# Side-chain replacements in a minibinder against a *Marinifilum breve* LEA-2 protein

The target is the late embryogenesis abundant protein LEA-2 subgroup domain-containing protein of *Marinifilum breve*.

Target sequence: MLFSSVVFSQQEKCVFFKLVNTSIKNENLNLKMSIENTGDTSLIVYKPSLEAICLSILKVSLIDIESGEIYDVFPCEEVIDLDGIKVNYKDFICLNSHEIFAVNLSFSLNDIVPYLMKNKKYSIRSKFLLSGVDFYPKKEGLVQSDLISNKLPIFY

Starting binder sequence: GLEGYTEKVRISDDIVALIRTDPETGKPIVDVFEGDPEDAEPDETINFASNAAAENFIDFLKEINQ

Structure prediction before any mutation:
């Protein structure tokens, strides 16, 4: 039983999580991200979304390039009522071999500006923390590892 | 209508999945309905690479709706 899990811990990941582009336009921070299945078997993936950020499953961070200070983007005004968290079929995607799912997220600068200075360079990075999620069951082909993106430069 | 579907799977009291075959690729397509499929259009259409992938996803949807 335990011996079969050794292979599982390493290289099943045929998942590539990436930040595609980012911009500041009309007082919004815009961020495109994608998840690609680079493997040969179909995968089930919990969708990245603004809701996932508010559940602290998806993290978006701005890093001051000079100081190293990290600012998390959290566009959620209120603590979410944790009772009755429900998932359904729309919260998941099926990614066949070499398919890509992309999403565009938009954040109001009013939600993040108190921490940022104009005319300054930042890096943006995202983490998709799927390994700790427990409000849906485990399943073969379901992605349940943490995913870390590349960084993109952004100038405010 | 229900013409063209080869299988019907109840996901929950309110959700049913109907399975058809893509005539161009021979691969399965699953249409998900939140209501009576005779009276509505599908709420979601999902393409799969194989019958095994479609079956696995449908089984997962059943598990999350229990």

All structures and binding outcomes presented here are computed predictions rather than measurements.

## 1. p.Leu61Pro and p.Ile64Thr

The variant combining p.Leu61Pro and p.Ile64Thr shows a large loss of predicted affinity. In the binder's helix, Leu61 originally rests against target Tyr89, and Ile64 against target Val87, Asn88, Phe92 and Pro137. No reliable bound arrangement emerges afterwards. Proline may disrupt the helix and threonine offers less nonpolar surface, but their effects cannot be separated.

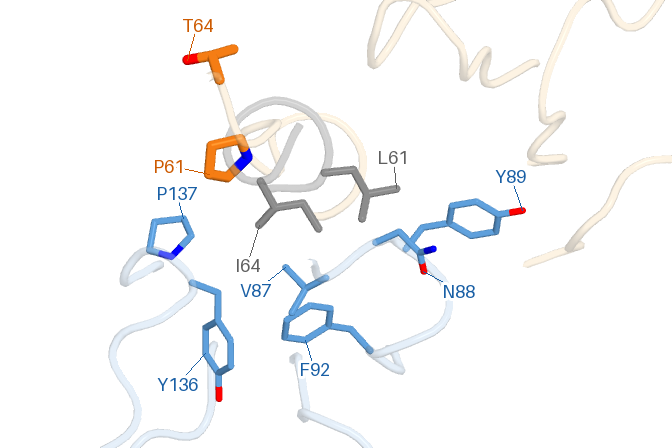
p.Leu61Pro and p.Ile64Thr overlaid on the earlier pose near target Tyr89 and Phe92, with old side chains gray, new ones orange and target residues blue. Here and below, any dashes link polar atoms that lie close in one sampled model; a bond that most other predictions lack is treated as absent in the text.

## 2. p.Glu44Asp and p.Ile64Val

If p.Glu44Asp and p.Ile64Val are made, the binder is predicted to bind much worse. Binder Glu44, on the fourth strand, lies against target Tyr89. Both replacements shorten a contacting side chain, so lost reach is a plausible cause, though the variant yields no dependable pose to inspect.

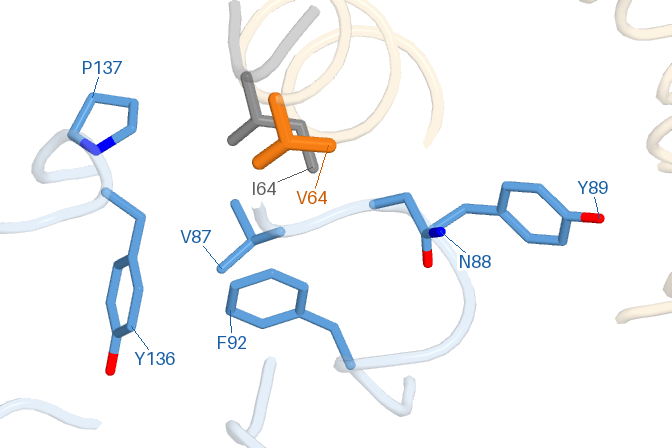
p.Ile64Val overlaid on the earlier pose near target Val87, Asn88, Phe92 and Pro137.

## 3. p.Phe48Asp

p.Phe48Asp pushes predicted binding sharply downward. Binder Phe48 sits in a loop and covers target Cys94, whereas the variant cannot be placed with confidence. A carboxylate is probably a poor partner for this largely nonpolar spot.

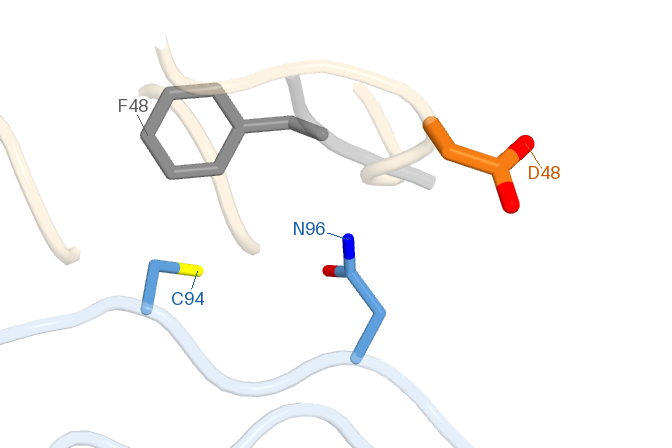
p.Phe48Asp beside target Cys94 and Asn96.

## 4. p.Glu44Asp and p.Phe48Tyr

One would expect the variant with p.Glu44Asp and p.Phe48Tyr to bind far more weakly than the best design so far. The original side chains meet target Tyr89 and Cys94, respectively, and the new complex is unresolved. Either the shorter acid or the added hydroxyl could be responsible.

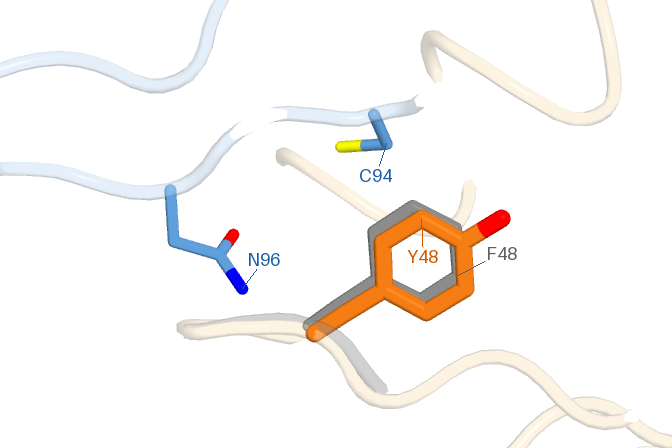
p.Phe48Tyr beside target Cys94 and Asn96.

## 5. p.Ala49Val

The p.Ala49Val variant shows a loss of predicted affinity. In the binder's loop, Ala49 nestles against target Asn96 and forms a backbone hydrogen bond with it. Valine loses that bond and only grazes target Ser42 and Asn96, suggesting that its branched side chain hinders a close approach.

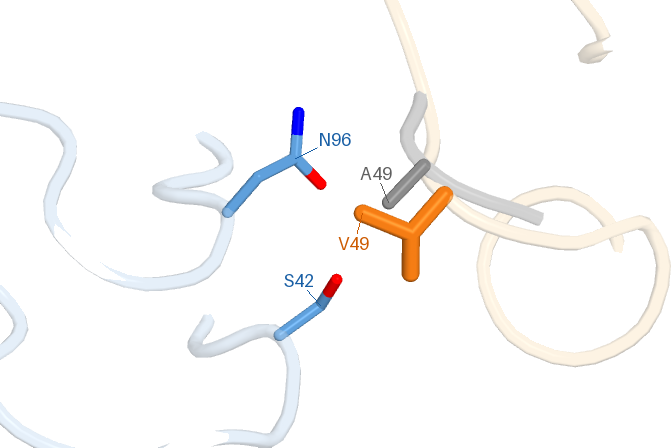
p.Ala49Val beside target Ser42 and Asn96.

## 6. p.Asn47Ser

If p.Asn47Ser is made, the binder is predicted to bind about equally well. Both residues hydrogen-bond to target Asn96 through the backbone of the binder's loop, which likely explains the tolerance. The replacement is not retained.

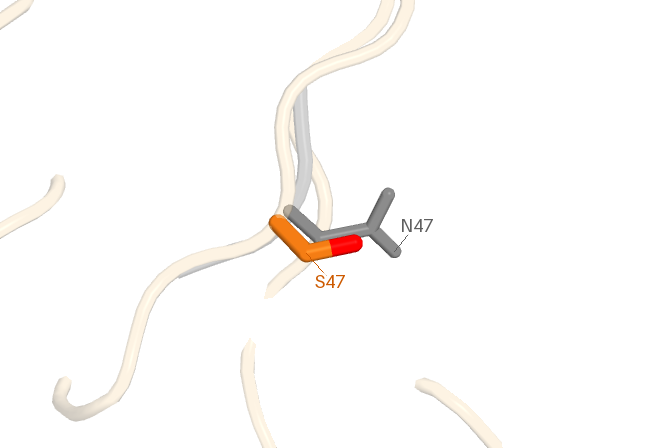
p.Asn47Ser, with no target residue close enough to be drawn.

## 7. p.Glu63Asp

p.Glu63Asp leaves predicted binding essentially where it was. Glu63, in the binder's helix, forms a salt bridge with target Lys139, while the shorter aspartate leans on target Pro137 instead. The bridge thus seems dispensable, at least when the negative charge remains. Glu63 stays in the design.

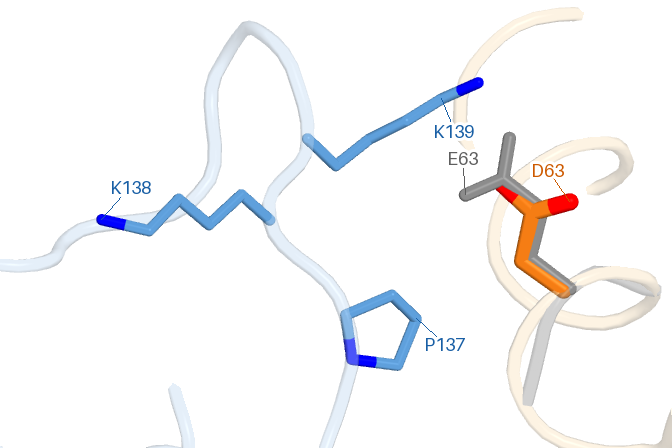
p.Glu63Asp beside target Pro137, Lys138 and Lys139.

## 8. p.Glu63Val

One would expect the p.Glu63Val variant to bind more weakly than the best design so far. Valine also trades the salt bridge for contact with target Pro137. Binder Phe60 loses touch with that proline, while binder Asn56 gains a hydrogen bond to target Lys139. The contrast with aspartate suggests that negative charge is useful near target Lys138 and Lys139.

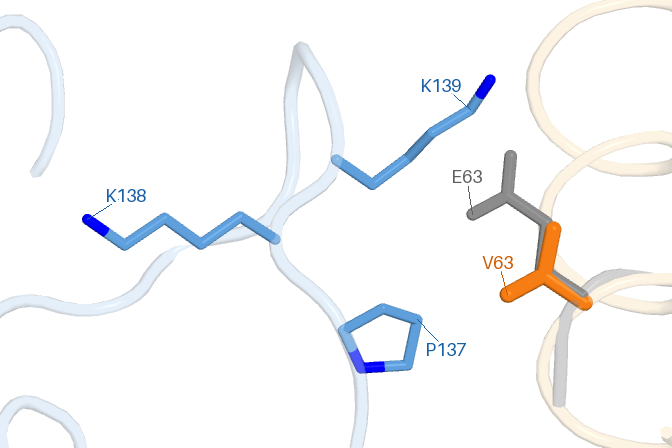
p.Glu63Val beside target Pro137, Lys138 and Lys139.

## 9. p.Thr21Arg and p.Val32Leu

The variant combining p.Thr21Arg and p.Val32Leu shows a gain in predicted affinity. Binder position 21, on the second strand, makes no persistent target contact with either side chain. Position 32, on the third strand, meets target Tyr89 before and after. The longer leucine may fit the ring more closely, but neither replacement is tested alone. Both are carried forward in the new best design so far.

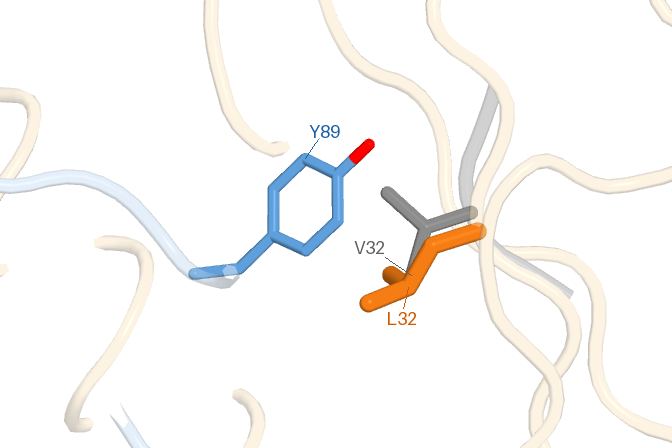
p.Val32Leu beside target Tyr89.

## 10. p.Ile64Asp

If p.Ile64Asp is made, the binder is predicted to bind worse. Isoleucine's contacts with target Val87, Asn88, Phe92 and Pro137 disappear, and the binder adopts a different pose in which aspartate merely brushes target Lys90. Burying a charge in the mostly hydrophobic original site is probably too costly.

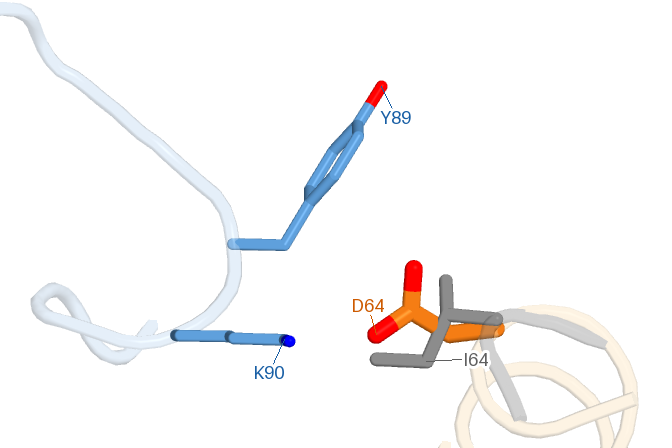
p.Ile64Asp near target Tyr89 and Lys90, with the old binder overlaid on the new pose.

## 11. p.Ala49Thr and p.Phe60Asp

Together, p.Ala49Thr and p.Phe60Asp drive predicted binding steeply downward. Phe60, in the binder's helix, is normally surrounded by target Ile44, Phe92, Pro137, Lys139 and Leu142. The variant has no credible pose. Aspartate would fill this site poorly, and threonine brings valine-like branching next to target Asn96, so both may contribute.

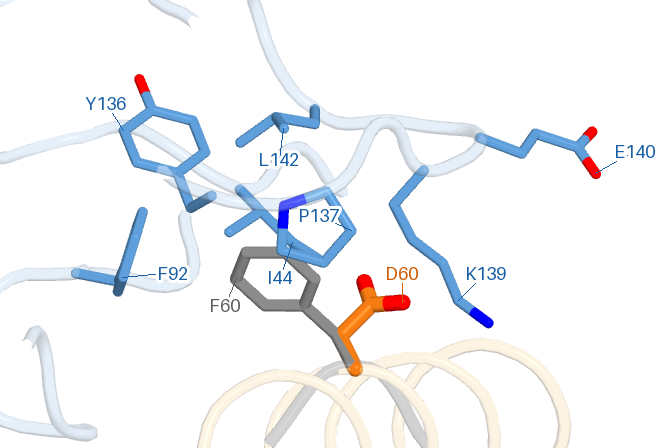
p.Phe60Asp overlaid on the earlier pose near target Ile44, Phe92, Pro137 and Leu142.

## 12. p.Glu63Trp

One would expect the p.Glu63Trp variant to bind far more weakly than the best design so far. Tryptophan removes the charge that pairs with target Lys139, and no convincing complex emerges. Its bulk may also crowd the target's loop, which could explain why it fares worse than valine.

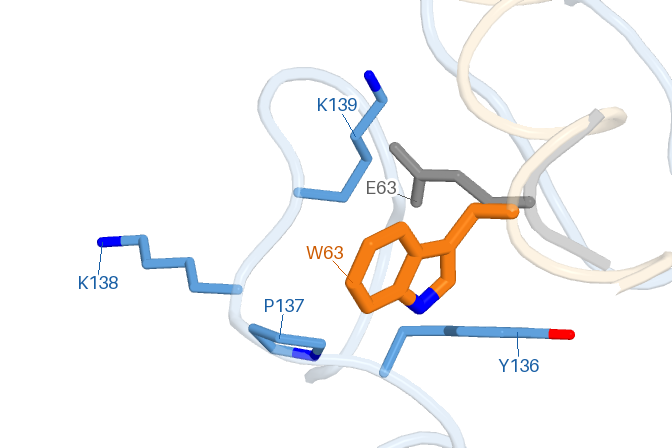
p.Glu63Trp beside target Tyr136, Pro137, Lys138 and Lys139.

## 13. p.Asp13Glu and p.Phe60Arg

The variant combining p.Asp13Glu and p.Phe60Arg shows a large loss of predicted affinity. Binder Asp13 lies in a loop without lasting target contact. Arginine is the likelier cause, since it brings positive charge into a hydrophobic site bordered by target Lys139. The pose is uncertain, however, and the replacements are not separated.

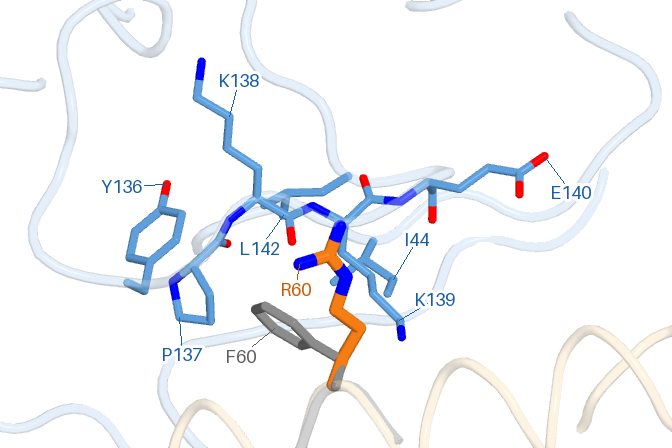
p.Phe60Arg overlaid on the earlier pose near target Ile44, Pro137, Lys139 and Leu142.

## 14. p.Phe48Asp and p.Ala49Ser

If p.Phe48Asp and p.Ala49Ser are made, the binder is predicted to bind much worse. Aspartate gives up target Cys94 and scarcely reaches target Asn96, to which serine hydrogen-bonds in place of alanine's backbone bond and packing. Binder Glu34 loses its hydrogen bond to target Tyr89. New contacts, a salt bridge from binder Glu44 to target Lys47 and packing of binder Phe57 on target Ile93, do not compensate. The earlier result for p.Phe48Asp alone suggests that it could account for the loss.

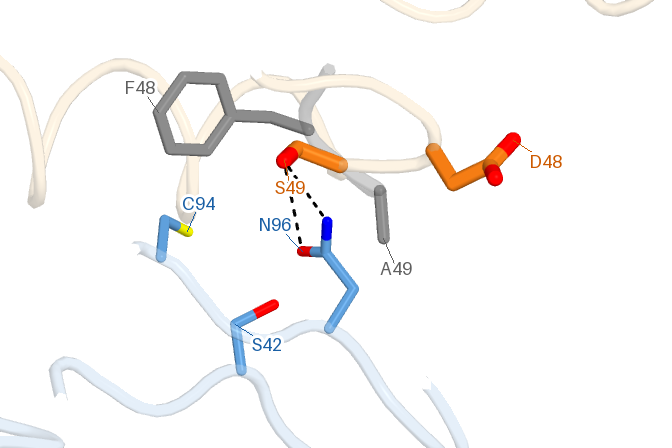
p.Phe48Asp and p.Ala49Ser beside target Ser42, Cys94 and Asn96.

## 15. p.Ala49Leu

p.Ala49Leu pushes predicted binding far downward. Leucine lies against target Asn96 and Ser97 but lacks alanine's backbone hydrogen bond to Asn96. As with valine, added bulk appears to keep the binder's loop from seating properly.

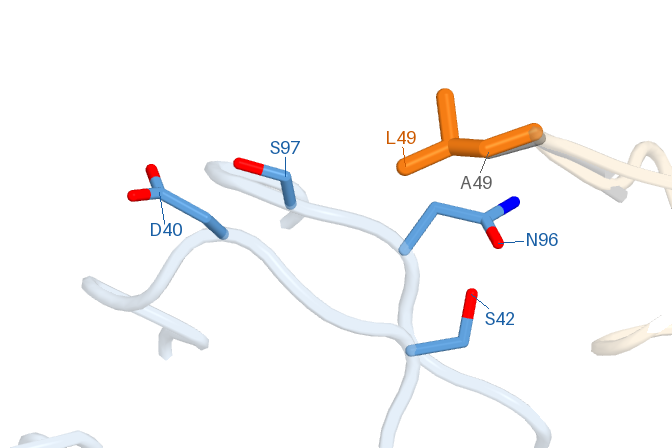
p.Ala49Leu beside target Asp40, Ser42, Asn96 and Ser97.

## 16. p.Glu34Arg

One would expect the p.Glu34Arg variant to bind far more weakly than the best design so far. From a binder loop, Glu34 both packs against and hydrogen-bonds to target Tyr89, and forms a salt bridge with target Lys90. Arginine only skims target Asn88 and Tyr89, probably repelled by the lysine. Binder Asp43 takes over the lost interactions without rescuing the design.

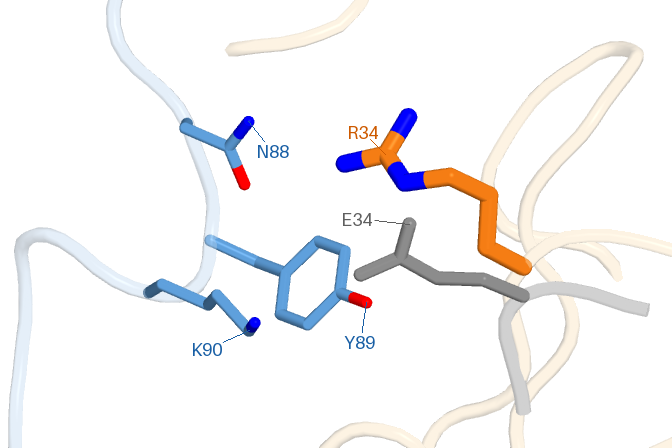
p.Glu34Arg beside target Asn88, Tyr89 and Lys90.

## 17. p.Asn56Leu

The p.Asn56Leu variant shows a large loss of predicted affinity. Asn56, in the binder's helix, hydrogen-bonds to the backbone of target Glu140. Leucine touches target Ile44, Lys139 and Glu140, but its side chain cannot form that bond and may leave a polar backbone group covered without a partner.

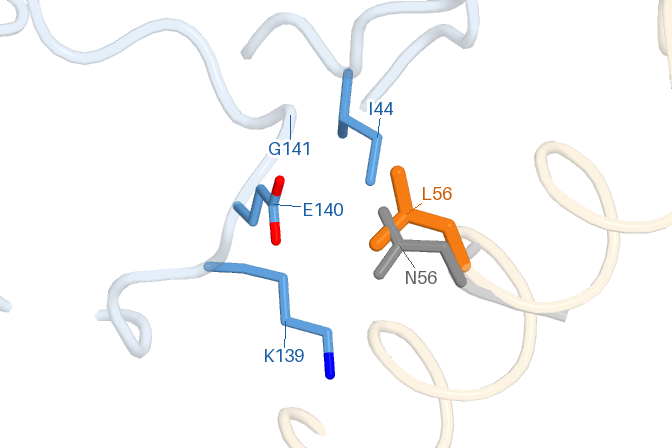
p.Asn56Leu beside target Ile44, Lys139, Glu140 and Gly141.

## 18. p.Phe48Pro

If p.Phe48Pro is made, the binder is predicted to bind better. Proline preserves the nonpolar contact with target Cys94, and binder Phe57 now also reaches target Ile93. The compact ring may stiffen the loop between the backbone hydrogen bonds that binder Asn47 and Ala49 make to target Asn96. This replacement is carried forward.

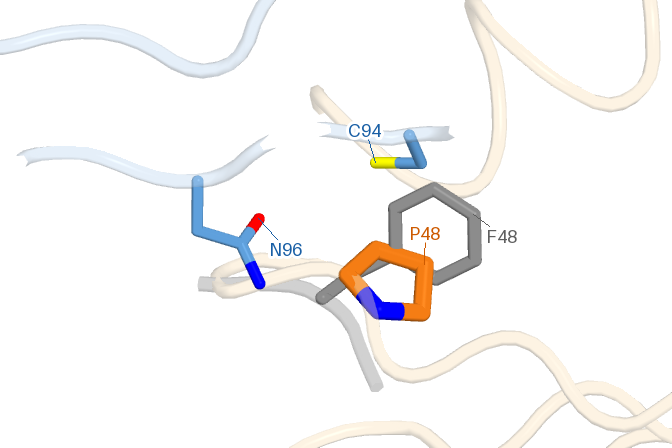
p.Phe48Pro beside target Cys94 and Asn96.

## 19. p.Thr6Phe and p.Asn56Phe

Together, p.Thr6Phe and p.Asn56Phe send predicted binding sharply downward. Binder position 6, on the first strand, has no steady target partner before or after. Phe56 spreads over target Ile44, Lys139, Glu140 and Gly141 but forfeits asparagine's hydrogen bond to the Glu140 backbone. Binder Pro48 and Phe57 also lose contact with target Cys94 and Phe92, respectively. The resemblance to p.Asn56Leu points to position 56, although p.Thr6Phe may contribute.

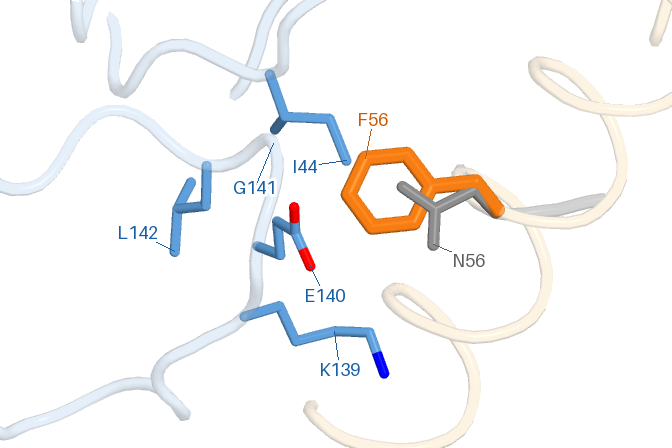
p.Asn56Phe beside target Ile44, Lys139, Glu140, Gly141 and Leu142.

## The best design and the target's preferences

The best design overall carries p.Thr21Arg, p.Val32Leu and p.Phe48Pro. It is predicted to bind far better than the starting design, with a confidently modelled interface.

Final binder sequence: GLEGYTEKVRISDDIVALIRRDPETGKPIVDLFEGDPEDAEPDETINPASNAAAENFIDFLKEINQ

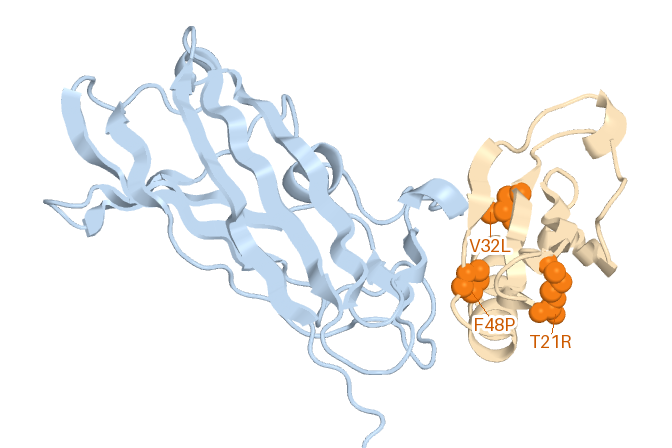
The final complex, with the target pale blue, the binder pale orange and side chains that differ from the start shown as orange spheres.

The predictions favor large hydrophobic side chains along the binder's helix. Phe57, Phe60 and Ile64 cover the target surface around Ile44, Phe92 and Pro137, and every variant that shrinks or charges position 60 or 64 fares worse, though most carry a second replacement. Target Tyr89 is enclosed by binder Ile15, Leu32, Glu44 and Leu61, while an acid at binder position 34 engages both that tyrosine and target Lys90.

Beside target Cys94 and Asn96, the predictions favor a compact binder loop, with proline at 48, alanine at 49, and either asparagine or serine at 47. Along the target loop containing Lys139 and Glu140, they favor asparagine at binder position 56 and either acidic residue at 63.

The changes to avoid are negative charge at binder positions 48 and 64, positive charge at 34, bulk at 49, and hydrophobic side chains at 56 or 63. At these last positions, extra nonpolar surface does not appear to repay the loss of a well-placed hydrogen bond or charge.